User: The target is a PE domain-containing protein from Amycolatopsis.

Target sequence: MAGGYTFDADAMADRIRQLEDVRNRIRDQHQVLGKRSWIEPPSNDDPAKAQVKATLVSIAIAAGHNLAMYQYADAYLGKLYEAAGRYGAQEESTGALFEK

Starting binder: DYEELYNQVAATKKIVKKQLKEVEAEEARLAKIDDKNDPILKLAKKIVKGERKFLKAMIKGLDSKLDIIEANMAAEAANN

The predicted pose of the binder on its target:
Amino acid sequence: MAGGYTFDADAMADRIRQLEDVRNRIRDQHQVLGKRSWIEPPSNDDPAKAQVKATLVSIAIAAGHNLAMYQYADAYLGKLYEAAGRYGAQEESTGALFEK
Amino acid sequence: DYEELYNQVAATKKIVKKQLKEVEAEEARLAKIDDKNDPILKLAKKIVKGERKFLKAMIKGLDSKLDIIEANMAAEAANN
């Protein structure tokens, strides 16, 4: 059983696992940044409020970046799961791919 | 209190530096895989490289904020 442009099933699984690890790292980083989004101002003076606001903006930018990268990697994984289903996912673990 | 704000920004920087260290380790691990024509591996490498560049830029921005906070602390002490 040789496909002319066939994915090596083991190599495909390894690559999916590697991309899943990257996506999951980004998700975990996003959750950590979310827990740090609450920074209380140390005082009511205007310079302290300006620095809190600038820091919260910086955290929001980092969180938005991580979310965008997570969504991109997750969408790409969805396409890989479809491709794996076409080429042999039925012979391994169909539970994760069967319902998608 | 600028000292408390400094500590909060410094703690945020420490978290981002830890994330950068983890991303750099992943980038090194991916670079060792001898499969340079695999488009899925190329994508994973591109994502990790982009994350590294972004986290470095974030640290630079947080350092600038710490400098401003330090200046404010010095000005407050001089007016005391």
């Amino acid at each position: 059983m040789a496909g002319g442009y066939t994915f090596d099933a083991d190599a495909m699984a390894d690559r999916i696992r590697q991309l899943e690890d990257v996506r999951n790292r980004i998700r975990d980083q996003h959750q950590v940044l979310g827990k740090r989004s609450w920074i209380e101002p140390p005082s009511n003076d205007d310079p302290a409020k300006a620095q809190v606001k600038a820091t919260l903006v910086s955290i929001a930018i980092a969180a938005g970046h991580n979310l965008a990268m997570y969504q991109y990697a997750d969408a790409y994984l969805g396409k890989l799961y479809e491709a794996a289903g076409r080429y042999g996912a039925q012979e391994e673990s169909t539970g994760a791919l069967f319902e998608k | 209190d600028y000292e408390e704000l400094y500590n909060q920004v410094a703690a945020t920087k420490k978290i981002v530096k830890k994330q950068l260290k983890e991303v750099e380790a992943e980038e090194a691990r991916l670079a060792k895989i001898d499969d340079k024509n695999d488009p899925i591996l190329k994508l994973a490498k591109k994502i990790v490289k982009g994350e590294r560049k972004f986290l470095k830029a974030m640290i630079k921005g947080l350092d600038s904020k710490l400098d401003i906070i330090e200046a404010n602390m010095a000005a407050e002490a001089a007016n005391n």

All binding effects described here come from structure prediction, with neither structures nor outcomes measured in a laboratory.

What do V23W, L43N and I47S do in the first trial?

Reply: The variant is predicted to bind worse than the start, which remains the current lead. Originally, Val23 in the binder's first helix grazes target Gln29. In its second helix, Leu43 lies against target Tyr72 and Tyr76, and Ile47 against target Val22 and Tyr72. Small polar replacements may suit this hydrophobic patch poorly, but the variant cannot be placed reliably.

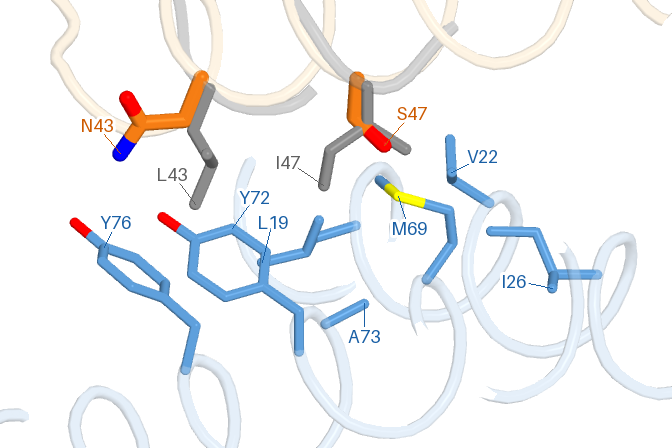
I47S and L43N are overlaid on the earlier pose near target Val22, Tyr72 and Tyr76, with old side chains gray, new ones orange and target residues blue. In every panel, a dashed line is a polar contact in that particular model; some don't hold up in repeat predictions, and the text doesn't count them.

User: What about L5A and E51D?

Reply: They score far below the current lead. Binder Leu5 rests on target Gln51 and Val52, while binder Glu51 hydrogen-bonds to target His65. Both replacements are shorter and might fail to reach, though their contacts are uncertain.

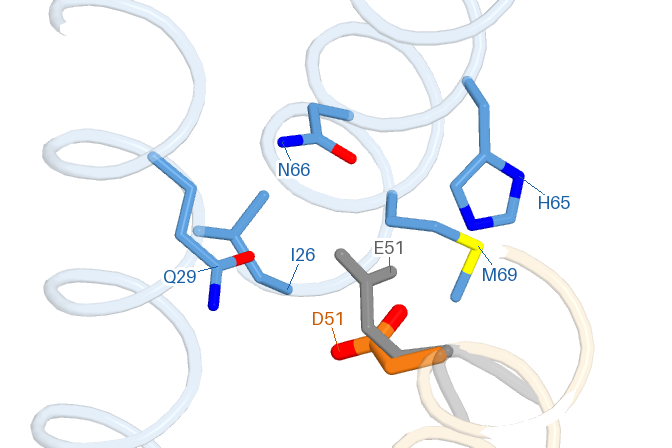
E51D is overlaid on the earlier pose near target His65 and Met69.

User: How do D1Y and Y2N fare?

Reply: This pair is inferior by the score. At the binder's tip, Asp1 brushes target Pro42 and Ser43, and Tyr2 meets target Pro47. Aromatic rings pair well with proline, so losing that ring may matter, but no dependable binding position emerges.

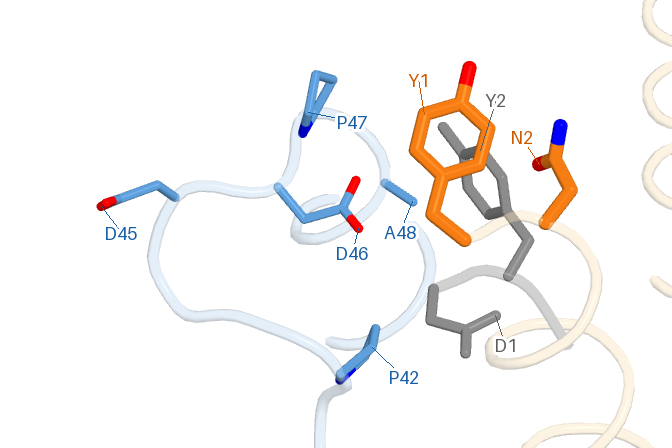
D1Y and Y2N are shown with target Pro42, Pro47 and Ala48.

User: And Y2F, E4A and F54E?

Reply: These are predicted to bind much worse. Beforehand, binder Tyr2 and Glu4 touch target Pro47 and Pro42 respectively, and Phe54, in the binder's second helix, covers target Ile61, Ala62 and His65. Burying a charge there could be costly, although the new arrangement is unresolved.

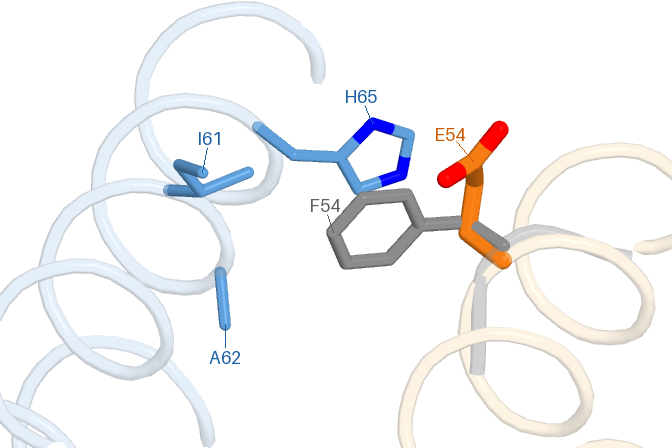
F54E is overlaid on the earlier pose beside target Ile61, Ala62 and His65.

User: What happens with N37D and K65D?

Reply: The design scores below the current lead. Binder loop residue Asn37 has no stable target partner, whereas binder Lys65 runs along target Ala54 and Thr55 and hydrogen-bonds to target Ser58. Aspartate lacks lysine's reach and donor group, a possible explanation without a reliable new structure to support it.

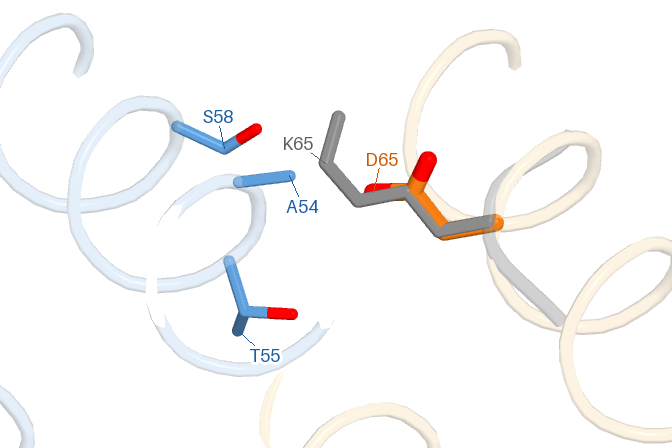
K65D is overlaid on the earlier pose near target Ala54, Thr55 and Ser58.

User: How about D1I with Y2K?

Reply: Predicted binding is far worse, and the binder's placement is unclear. The mutations replace binder Asp1, only lightly engaged, and again remove the ring next to target Pro47. Their separate effects are unknown.

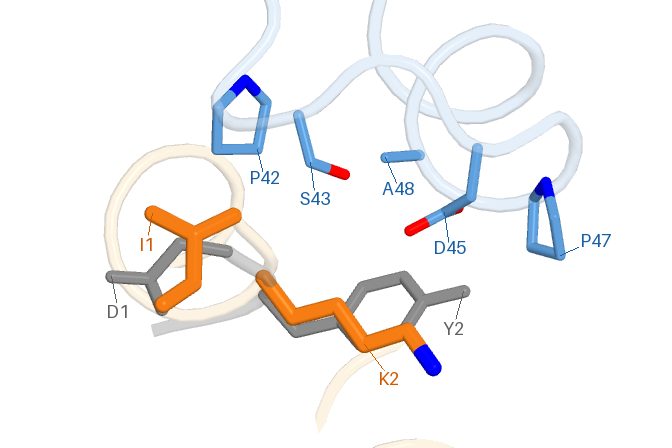
Y2K and D1I are overlaid on the earlier pose near target Pro42 and Pro47.

User: What do Y2E, I15M and F54I give?

Reply: The result is greatly inferior by the score, with no trustworthy pose. The binder gives up its rings beside target Pro47 and His65, and its Ile15, which leans on target Arg36, becomes a more flexible methionine. Any of these could contribute.

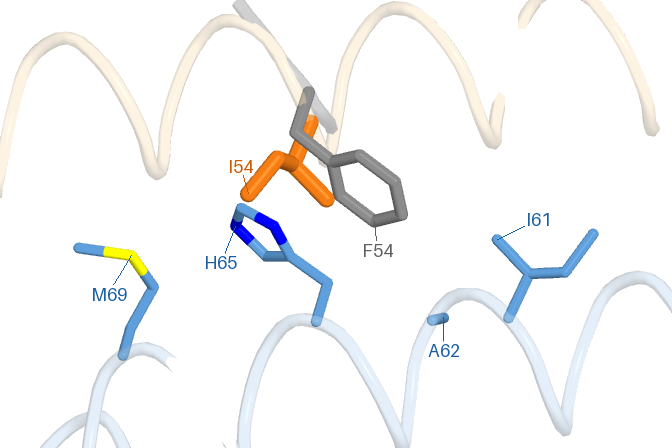
F54I is overlaid on the earlier pose near target Ile61, Ala62 and His65.

User: And E22L, L43K and E51N?

Reply: They are predicted to bind worse. Binder Glu22 only skims target Arg25 and Gln29. L43K brings a charge to the position facing target Tyr72 and Tyr76, and E51N shortens the partner of target His65. Either might hurt, but the new contacts cannot be established.

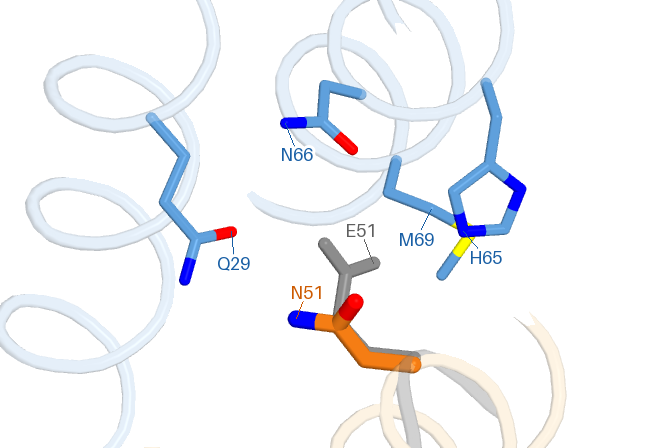
E51N is overlaid on the earlier pose near target Gln29, His65 and Met69.

User: What comes of Y2R, E4L and F54V?

Reply: This trial scores below the current lead. It alters the binder residues against target Pro47 and Pro42 and leaves a small valine where phenylalanine spans target Ile61, Ala62 and His65. Valine may cover that surface poorly, though the modelled complex is uncertain.

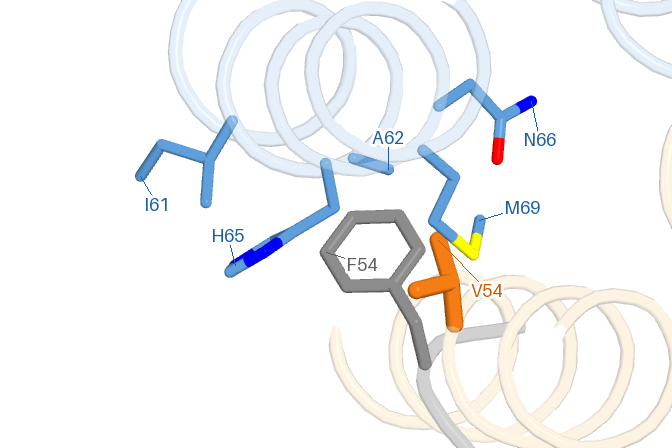
F54V is shown with target Ile61, Ala62 and His65.

User: How do T12A, Q19T and L43V compare?

Reply: By the score, they are inferior. In the current lead, binder Thr12 meets target Ile59, binder Gln19 meets target Gln29, and binder Leu43 meets target Tyr72 and Tyr76. Each side chain shrinks, which could loosen the fit, but no firm pose confirms it.

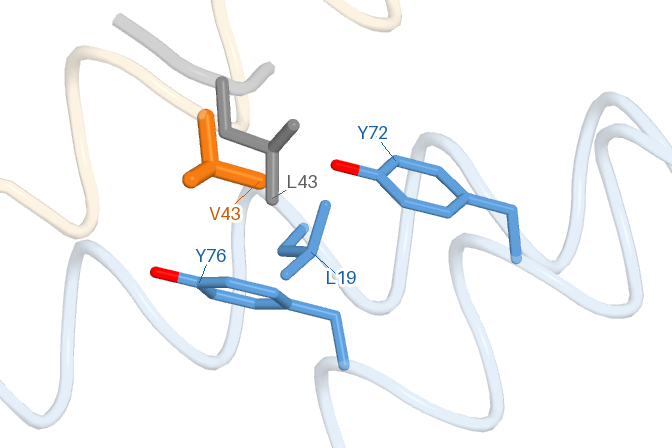
L43V is shown with target Leu19, Tyr72 and Tyr76.

User: What about D1S, Q8Y and F54Y?

Reply: This variant is predicted to bind far better and becomes the current lead, carrying all three mutations forward. Binder Gln8 touches target Ile39 and hydrogen-bonds to the backbone of target Glu40. Its replacement, Tyr8, nestles against target Arg36, Ile39 and Thr55, with hydrogen bonds to Arg36 involving each residue's backbone. Binder Tyr54 keeps phenylalanine's contacts and adds a hydrogen bond to the backbone of target Ala62. Binder Ser1 turns a glancing contact with target Pro42 into a bond between backbones.

Elsewhere, binder Thr12 gains a hydrogen bond to target Arg36, as do binder Gln19 and Glu22 to target Gln29. Tyrosine's combination of ring and hydroxyl plausibly helps, but no mutation can take sole credit.

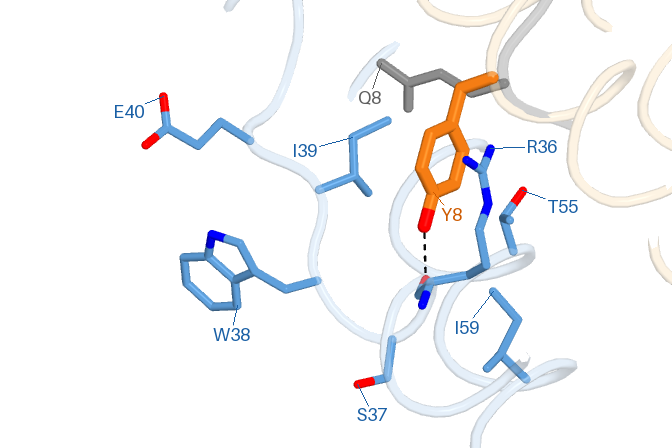
Q8Y is shown with target Arg36, Ile39, Glu40 and Thr55.

User: What do I40L and K65P do?

Reply: They score below the new current lead. Binder Leu40 keeps isoleucine's contacts with target Arg15, Tyr76 and Leu80, trading target Leu19 for Met12. Binder Pro65 loses lysine's hold on target Ala54, Thr55 and Ser58 and merely grazes target Gln51. Proline may also distort the second helix.

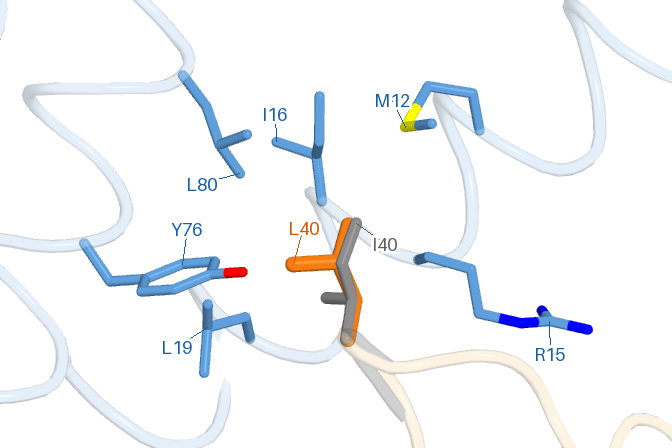
I40L is shown with target Met12, Arg15, Tyr76 and Leu80.

User: And L5I with V16P?

Reply: The pair is predicted to bind much worse. In the current lead, binder Leu5 sits against target Pro42 and Val52, and binder Val16 brushes target Leu33. Proline lacks the backbone hydrogen that helices rely on and could disrupt the first helix, though the variant's position is unresolved.

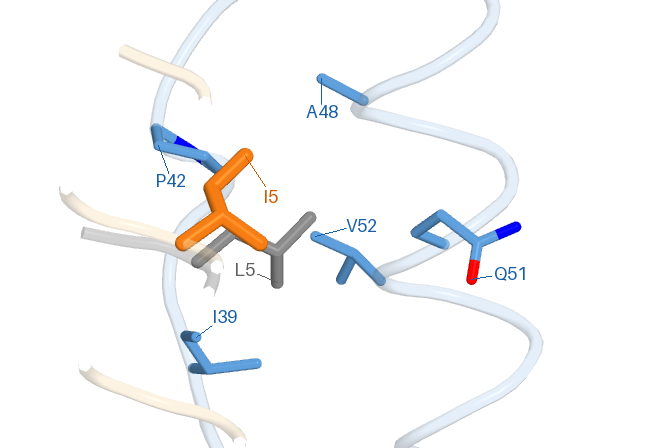
L5I is overlaid on the earlier pose near target Ile39, Pro42 and Val52.

User: How do Y8Q and N72Q fare?

Reply: They are far inferior by the score. Binder Gln8 loses tyrosine's bonds to target Arg36 and only skims target Trp38, Ile39 and Glu40. The hydrogen bond from binder Thr12 to target Arg36 also disappears. Binder position 72 just shifts a faint contact from target Gln51 to Pro47, so losing Tyr8 seems the likelier cause.

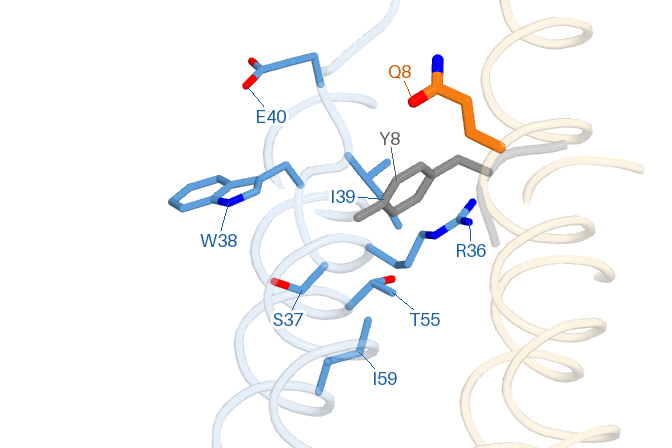
Y8Q is shown with target Arg36, Trp38, Ile39 and Glu40.

User: What happens with Q19L and Y54F?

Reply: The design scores far below the current lead and adopts a different pose. Binder residue 19 leaves target Gln29 for Gln18 and Leu19, while binder residue 54 leaves the target's Ala62 patch for its Leu19, Tyr72, Ala73 and Tyr76. The lost hydrogen bonds may have helped align the binder, but neither mutation is tested alone.

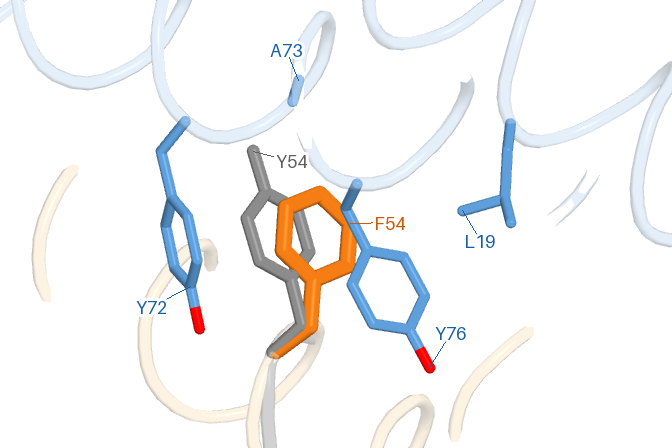
Y54F is shown near target Leu19, Tyr72, Ala73 and Tyr76, with the old binder overlaid on the new pose.

User: What about E4A and Y8D?

Reply: Binding is predicted to be much worse. Binder position 4 has no persistent target contact before or after. Binder Asp8 still bonds through its backbone to target Arg36 and touches target Ile39, but loses the packing against target Arg36 and Thr55 and the bond to that arginine's backbone. This again suggests tyrosine's side chain matters.

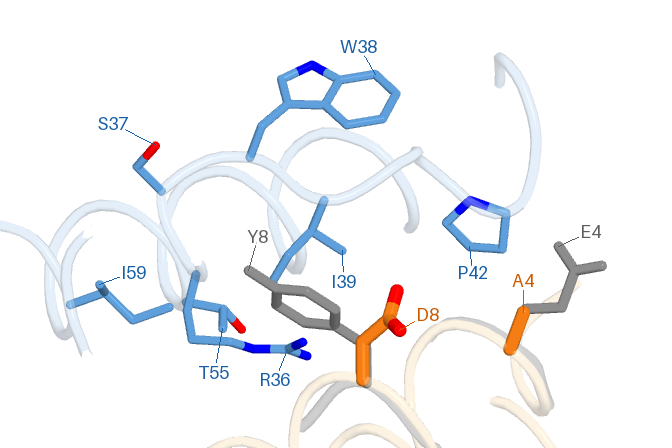
Y8D and E4A are shown with target Arg36, Ile39, Pro42 and Thr55.

User: And E22F with E51Y?

Reply: These score far below the current lead. Phenylalanine cannot reproduce the hydrogen bond from binder Glu22 to target Gln29. Binder Glu51 lightly touches target Ile26, His65, Met69 and their neighbors, where a ring might be crowded. The new geometry is too uncertain to tell.

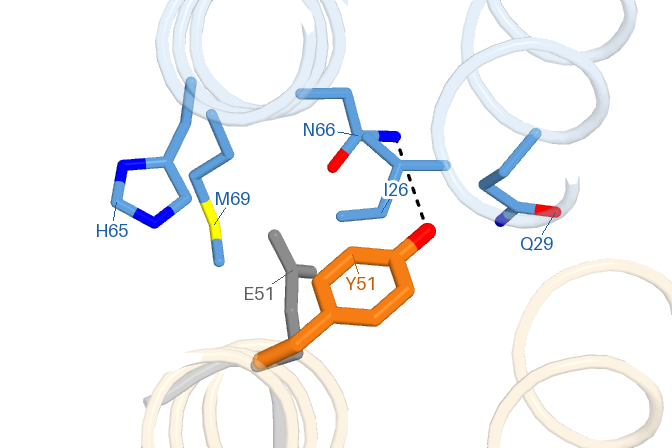
E51Y is shown with target Ile26, Gln29, His65 and Met69.

User: How do L30V and N72A compare?

Reply: They are greatly inferior by the score. Leu30, in the binder's first helix, rests on target Gln18, and binder Asn72 grazes target Gln51. Both shrink, and no reliable pose results. These modest contacts do not readily explain so large a drop.

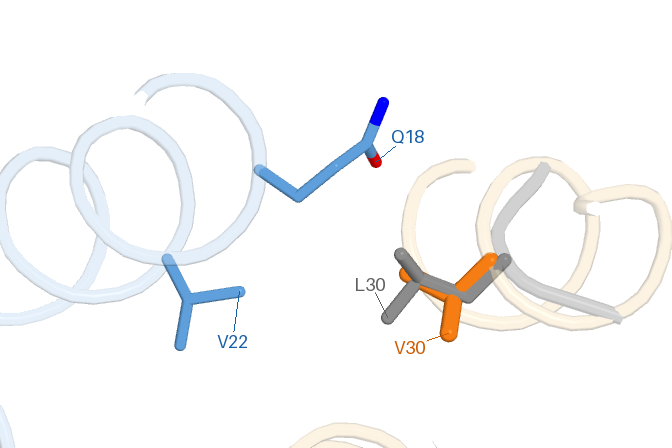
L30V is overlaid on the earlier pose near target Gln18 and Val22.

User: What do L30F and Y54N give?

Reply: The variant scores above the current lead and replaces it. Binder Phe30 keeps leucine's contact with target Gln18 and also reaches the hydrophobic target Val22. Binder Asn54 gives up target Ile61 but still touches target Ala62 and His65 and bonds to the Ala62 backbone, suggesting that this bond can serve without a ring.

Binder Leu41, Glu51 and Asn72 gain contacts with target Arg15, Met69 and Gln51 respectively, while binder Ile33, Asp35 and Lys65 lose interactions with target Gln18, Arg15 and Ser58. The improvement belongs to the pair together.

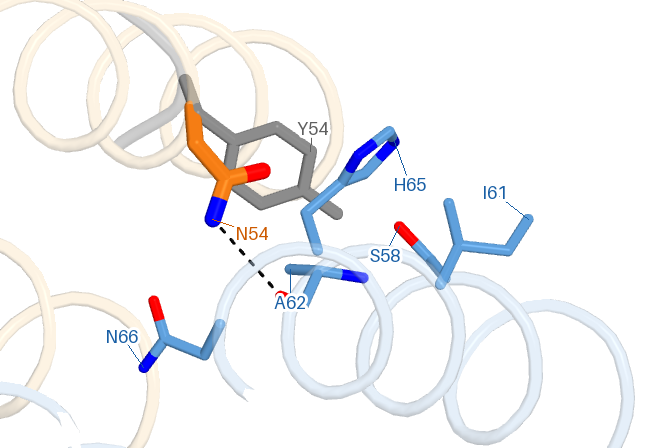
Y54N is shown with target Ile61, Ala62 and His65.

User: Which design is best overall?

Reply: The one carrying D1S, Q8Y, L30F and F54N relative to the start. It is predicted to bind far better than the starting binder, with a confidently modelled interface.

Final binder: SYEELYNYVAATKKIVKKQLKEVEAEEARFAKIDDKNDPILKLAKKIVKGERKNLKAMIKGLDSKLDIIEANMAAEAANN

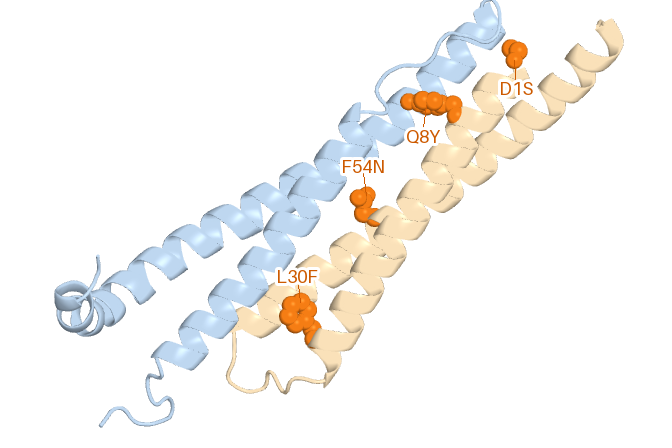
The final complex shows the target in pale blue and the binder in pale orange, with side chains that differ from the start as orange spheres.

User: What does this target want from a binder?

Reply: The predictions favor two helices that combine hydrophobic packing with well-placed hydrogen bonds, though individual preferences are inferred from grouped mutations. On the binder's first helix, the best-supported choice is Tyr8 against target Arg36 and Ile39. They also favor an aromatic residue at position 2 and leucine at 5 near target Pro42, polar Thr12 toward target Arg36, polar Gln19 and Glu22 toward target Gln29, and a large hydrophobic residue at 30 by target Gln18 and Val22.

On the second helix, they favor hydrophobic residues at 40, 43 and 47 along the target's Tyr72 to Leu80 stretch, glutamate at 51 by target Met69, and lysine at 65 by target Thr55. Position 54 appears to suit a donor to the target's Ala62 backbone, such as asparagine or tyrosine. Binder Glu26 and Asp38 form salt bridges with target Arg25 and Arg15, but remain untested.

The predictions disfavor designs that put proline in the helices, place polar residues against target Tyr72 and Tyr76, shorten the binder's interface leucines, or give up the hydrogen bonds to target Gln29, Arg36 and Ala62.